Antibody Fv variants against a bacterial transposon-transfer assisting protein

Target sequence: MGKFTVEEVNLMCVFEGQDRKGMIADIKNVIPHIQDSEMLELAGQVLGKLENMSDEEFAEIELEAAE

Starting heavy (HC) and light (LC) variable domains, each numbered sequentially: VH: EVQLVESGGGLVQPGGSLRLSCAASGFTLDNVLINWVRQAPGKGLEWVGEIFNWNDYETTHYAESVKGRFTISRDDSKNSLYLQMNSLKTEDTAVYYCARFVRYDDDSDNEDDKKDPWGQGTTVTVSS VL: DIVMTQTPLSLSVTPGQPASISCKSSQSRKYEFLPEGINWVLQKPGQSPQRLIYEVSNRVSGVPDRFSGSGSGTDFTLKISRVEAEDVGVYYCMQQSAYLTFGQGTKLEIK

All structures and binding effects are model predictions, and experiments might show otherwise.

1. Methionine in place of HC Phe52, with tryptophan in place of LC Phe33, lowered predicted affinity. HC Phe52, in CDR-H2, had rested against target Ile31 and Pro32, while LC Phe33, in CDR-L1, had covered a hydrophobic patch including target Leu11, Val14 and Val30. The variant could not be placed reliably, so its contacts offered no explanation. The starting design remained the baseline.

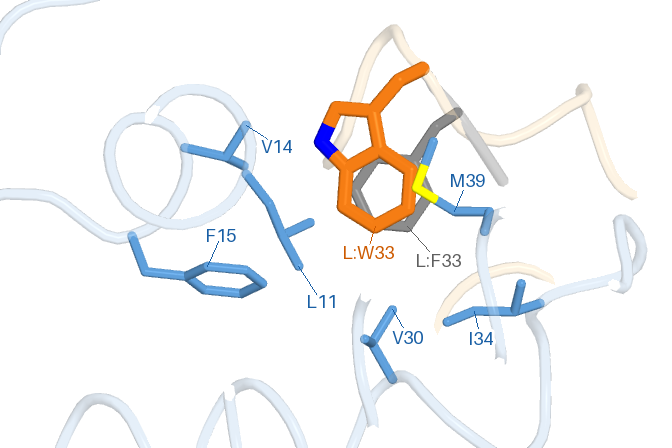
Tryptophan (orange) in place of LC Phe33 (gray), with target residues including Leu11, Val14, Val30 and Ile34 (blue). Throughout, dashed lines are the polar contacts of just the one model drawn; the discussion ignores those that don't recur across predictions.

2. Tryptophan in place of HC Tyr57 (CDR-H2) and aspartate in place of LC Ser97 (CDR-L3) left predicted affinity about the same. The tryptophan traded hydrogen bonds to the backbone of target Gly44 and Gly48 for packing against Lys28 and Glu51. A backbone hydrogen bond to target His33 passed from LC position 97 to LC Ala98, so gains may have offset losses. Neither substitution was kept.

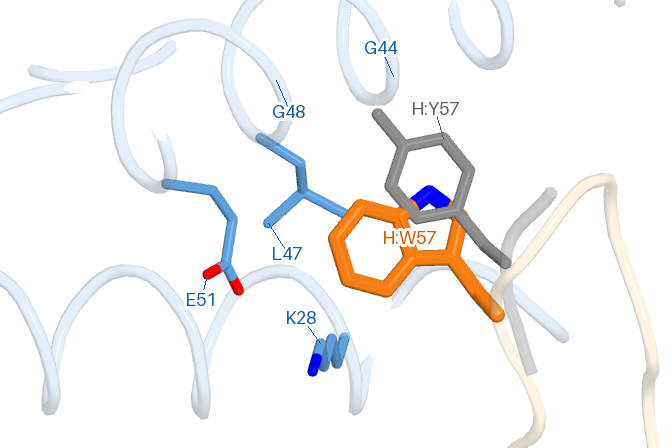
Tryptophan in place of HC Tyr57, with target Lys28, Gly44, Leu47, Gly48 and Glu51.

3. With glycine in place of HC Thr59 (CDR-H2) and glutamine in place of HC Asp105 (CDR-H3), predicted affinity was essentially unchanged. Glycine gave up the threonine's contact with target Lys28, but the binder shifted and HC Glu50 formed a possibly compensating salt bridge to that lysine. Neither residue at HC position 105 engaged the target consistently. The baseline stood.

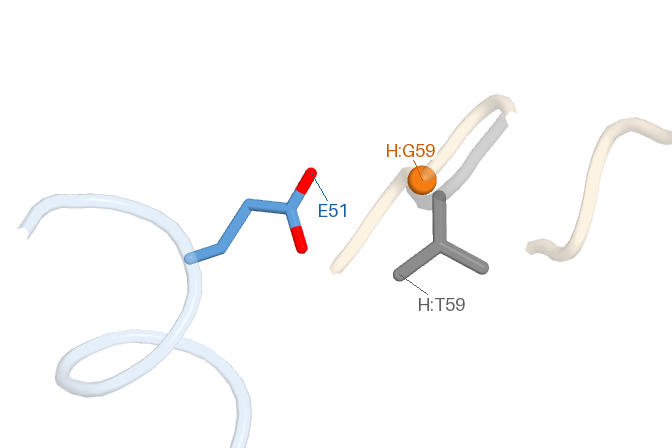
Glycine in place of HC Thr59, with target Glu51 and the old binder superposed on the new pose.

4. Valine in place of HC Phe52 and histidine in place of LC Pro35 (CDR-L1) weakened the modelled interaction. The proline had lain against target Gln35, and valine might not reach target Ile31 and Pro32 as the aromatic ring had. No dependable binding arrangement emerged to confirm this, and both substitutions were dropped.

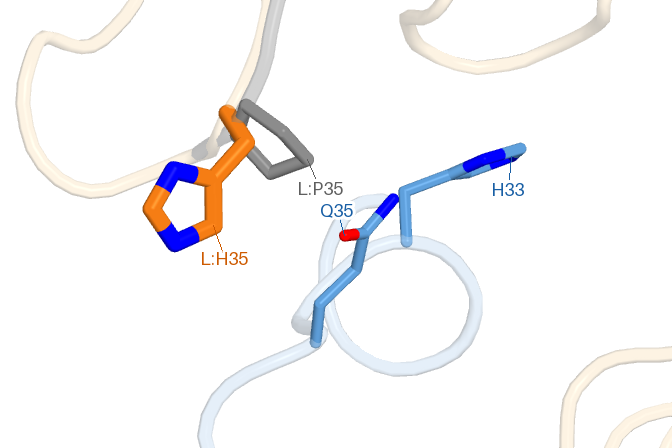
Histidine in place of LC Pro35, with target His33 and Gln35.

5. Glutamine in place of HC Thr59 had no appreciable effect on predicted affinity. Like threonine, it lay against target Lys28. Elsewhere, HC Arg103 exchanged its hydrogen bond to the backbone of target Ile34 for contact with Leu40. The baseline was unchanged.

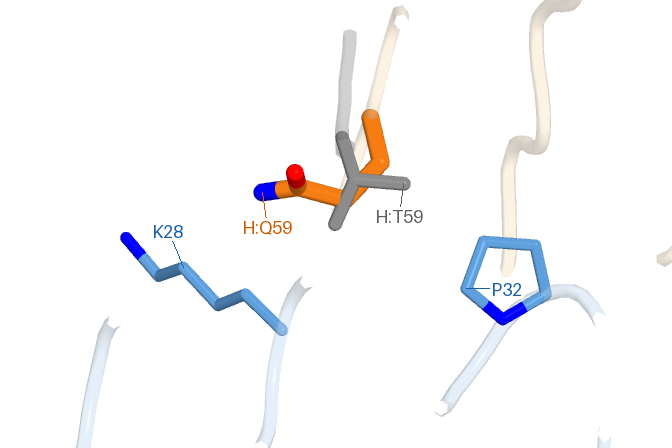
Glutamine in place of HC Thr59, with target Lys28 and Pro32.

6. Glutamine in place of HC Phe52 was paired with histidine in place of LC Glu55 (CDR-L2), and predicted affinity decreased. The glutamate had only grazed target Gln35. A polar amide may suit target Ile31 and Pro32 less well than a phenyl ring, but the variant's position was uncertain and the two effects were inseparable. Neither change was retained.

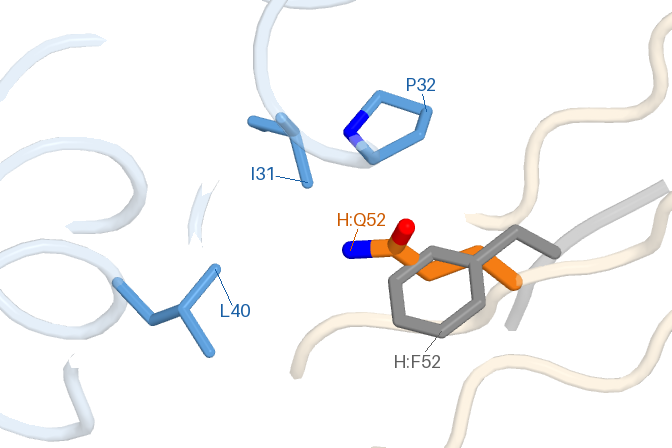
Glutamine in place of HC Phe52, with target Ile31, Pro32 and Leu40.

7. Alanine in place of HC Thr59 and glycine in place of HC Asp105 gave a modelled interaction of similar strength. Packing was lost between HC position 59 and target Lys28, and between LC Pro35 and target Gln35. The small replacements only brushed the target, suggesting that those contacts contributed little. The baseline was retained.

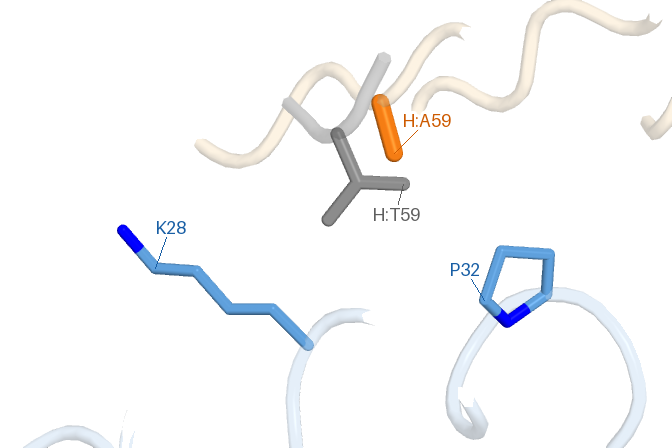
Alanine in place of HC Thr59, with target Lys28 and Pro32.

8. With glycine in place of HC Tyr104 (CDR-H3) and serine in place of LC Leu100 (CDR-L3), predicted affinity increased. Glycine preserved the backbone hydrogen bond to target Gln35, while serine lost a marginal contact with target His33. HC Asp105 now reached target Asp36 and hydrogen-bonded to Ser37, and HC Tyr57 met target Lys28. Glycine may have let its loop settle closer, although neither substitution was tested alone. This variant became the baseline.

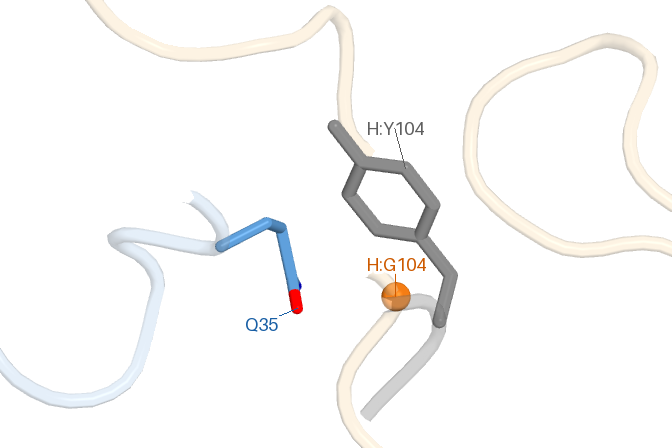
Glycine in place of HC Tyr104, with target Gln35.

9. Lysine in place of HC Asp105 made little difference to predicted affinity. The aspartate had hydrogen-bonded to target Gln35 and Ser37 but sat near the like charge of target Asp36, whereas lysine made no lasting contact. Relief of that repulsion may have balanced the lost bonds. Aspartate was kept.

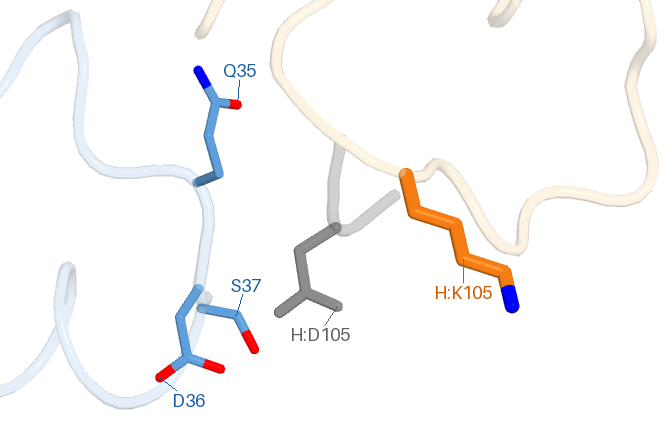
Lysine in place of HC Asp105, with target Gln35, Asp36 and Ser37.

10. Leucine in place of HC Tyr57 strengthened the modelled interaction. Tyrosine had hydrogen-bonded to target Glu51 and the Gly48 backbone. Leucine could form neither bond, but it stayed against target Leu47 and reached Ile31, suggesting that a compact hydrophobic fit was worth more here than those polar contacts. The substitution joined the baseline.

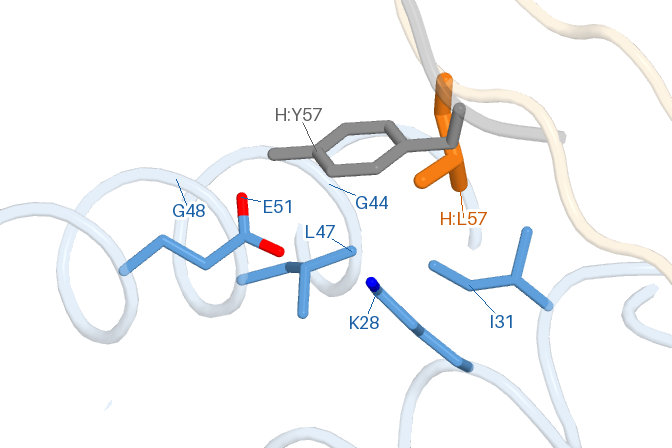
Leucine in place of HC Tyr57, with target residues including Ile31, Leu47, Gly48 and Glu51.

11. With alanine in place of HC Arg103 (CDR-H3) and leucine in place of LC Pro35, predicted affinity was lower. Alanine removed the arginine's hydrogen bonds to the backbone of target Pro32 and Ile34. The leucine met target Val30, His33 and Ile34 instead of Gln35, but neighbouring LC Phe33 and LC Leu34 lost hydrophobic contacts. Either disruption could have been responsible, and both substitutions were discarded.

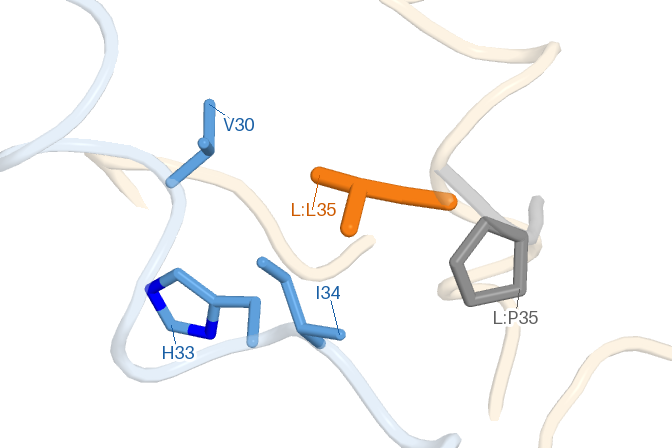
Leucine in place of LC Pro35, with target Val30, His33 and Ile34 and the old binder overlaid on the new pose.

12. Phenylalanine in place of HC Trp54 (CDR-H2) left predicted affinity roughly level. The smaller ring lost contact with target Gly44 but still covered Leu40 and Glu41, which apparently sufficed. The baseline kept tryptophan.

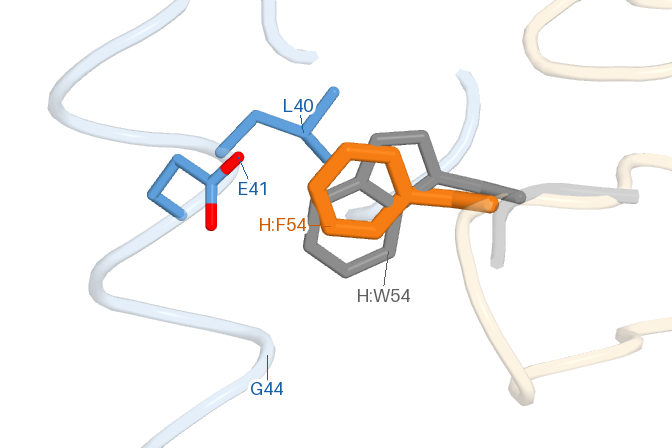
Phenylalanine in place of HC Trp54, with target Leu40, Glu41 and Gly44.

13. Asparagine in place of HC Phe52 and serine in place of LC Glu55 made the modelled interaction weaker. Asparagine lost the packing against target Ile31 and only skimmed Pro32 and His33. Serine removed a hydrogen bond that the glutamate made to target Gln35 in this baseline. HC Trp54 also moved from target Leu40, Glu41 and Gly44 to Pro32. Any of these changes may have contributed, and the variant was set aside.

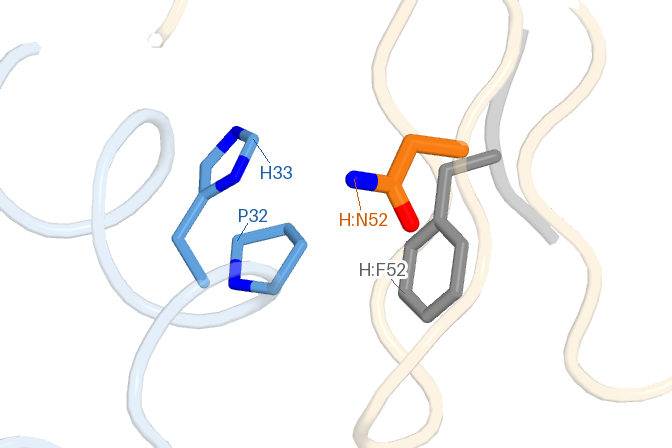
Asparagine in place of HC Phe52, with target Pro32 and His33 and the old binder superposed on the new pose.

14. When phenylalanine in place of HC Leu33 (CDR-H1) accompanied aspartate in place of HC Leu57, predicted affinity decreased sharply. The phenylalanine made fuller contact with target Pro32 and His33. Aspartate formed a salt bridge with target Lys28, but gave up packing against Ile31 and Leu47 and brought a negative charge near target Glu51. Those costs plausibly outweighed the bridge, although the phenylalanine could also have played a part. Neither substitution was kept.

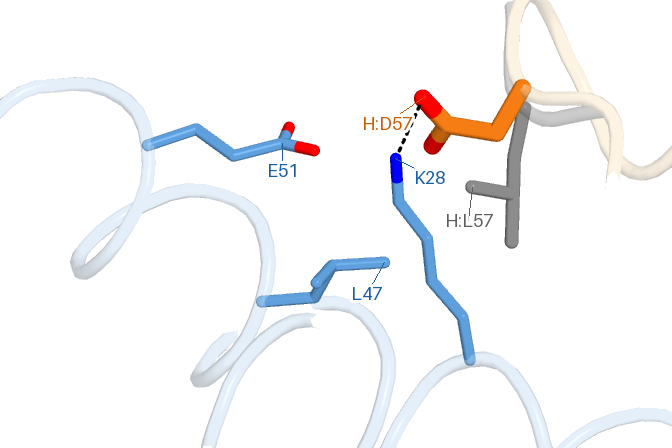
Aspartate in place of HC Leu57, with target Lys28, Leu47 and Glu51 and the old binder overlaid on the new pose.

15. Glutamine in place of HC Thr59, with leucine in place of LC Phe33, gave higher predicted affinity. Glutamine kept the contact with target Lys28, hydrogen-bonded to its backbone and reached Pro32. Leucine retained only target Val14 from the phenylalanine's broad patch, a loss that did not itself explain a gain. Glutamine alone had been neutral in step 5, so the benefit may have depended on the leucine or on the intervening substitutions. Both were carried forward.

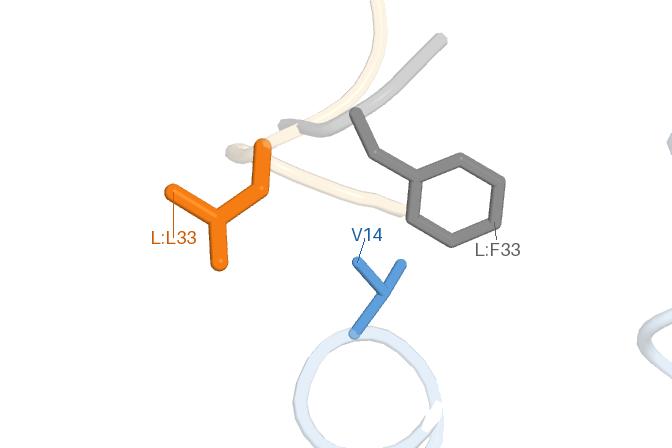
Leucine in place of LC Phe33, with target Val14 and the old binder superposed on the new pose.

The best design combined HC Leu57, HC Gln59, HC Gly104, LC Leu33 and LC Ser100. Its predicted affinity was far higher than that of the starting design, and its interface was modelled with moderate confidence.

Final sequence: VH: EVQLVESGGGLVQPGGSLRLSCAASGFTLDNVLINWVRQAPGKGLEWVGEIFNWNDLEQTHYAESVKGRFTISRDDSKNSLYLQMNSLKTEDTAVYYCARFVRGDDDSDNEDDKKDPWGQGTTVTVSS VL: DIVMTQTPLSLSVTPGQPASISCKSSQSRKYELLPEGINWVLQKPGQSPQRLIYEVSNRVSGVPDRFSGSGSGTDFTLKISRVEAEDVGVYYCMQQSAYSTFGQGTKLEIK

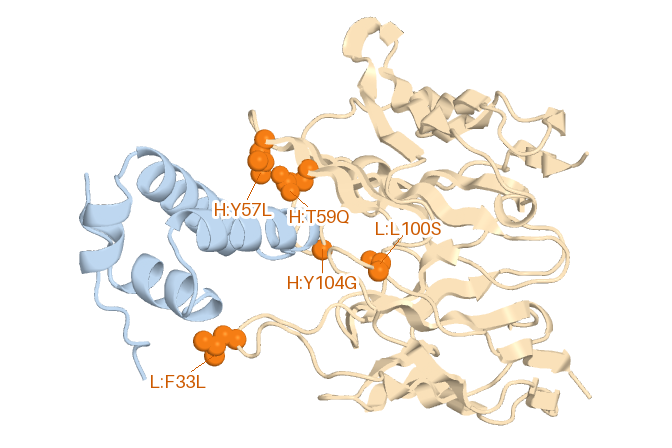
The final complex, with the target pale blue, the binder pale orange and side chains differing from the start as orange spheres.

Overall, the predictions favored hydrophobic packing from CDR-H2: phenylalanine at HC 52 against target Ile31 and Pro32, either tryptophan or phenylalanine at HC 54 against target Leu40 and Glu41, and leucine rather than a large aromatic at HC 57 beside target Ile31. LC Tyr31, LC Leu33 and LC Leu34 together covered target Val14, Phe15 and Val30.

The favored polar contacts linked HC Glu50 and the LC Ser97 backbone to target His33, HC His61 to target Asn29, and HC Gln59 to the target Lys28 backbone. Glycine sufficed at HC 104, whose backbone held target Gln35, while HC 59 and HC 105 tolerated varied side chains.

The predictions argued against replacing HC Phe52 with a nonaromatic residue, truncating HC Arg103, or placing an acid at HC 57 near target Glu51, although each of these cautions rested on paired substitutions.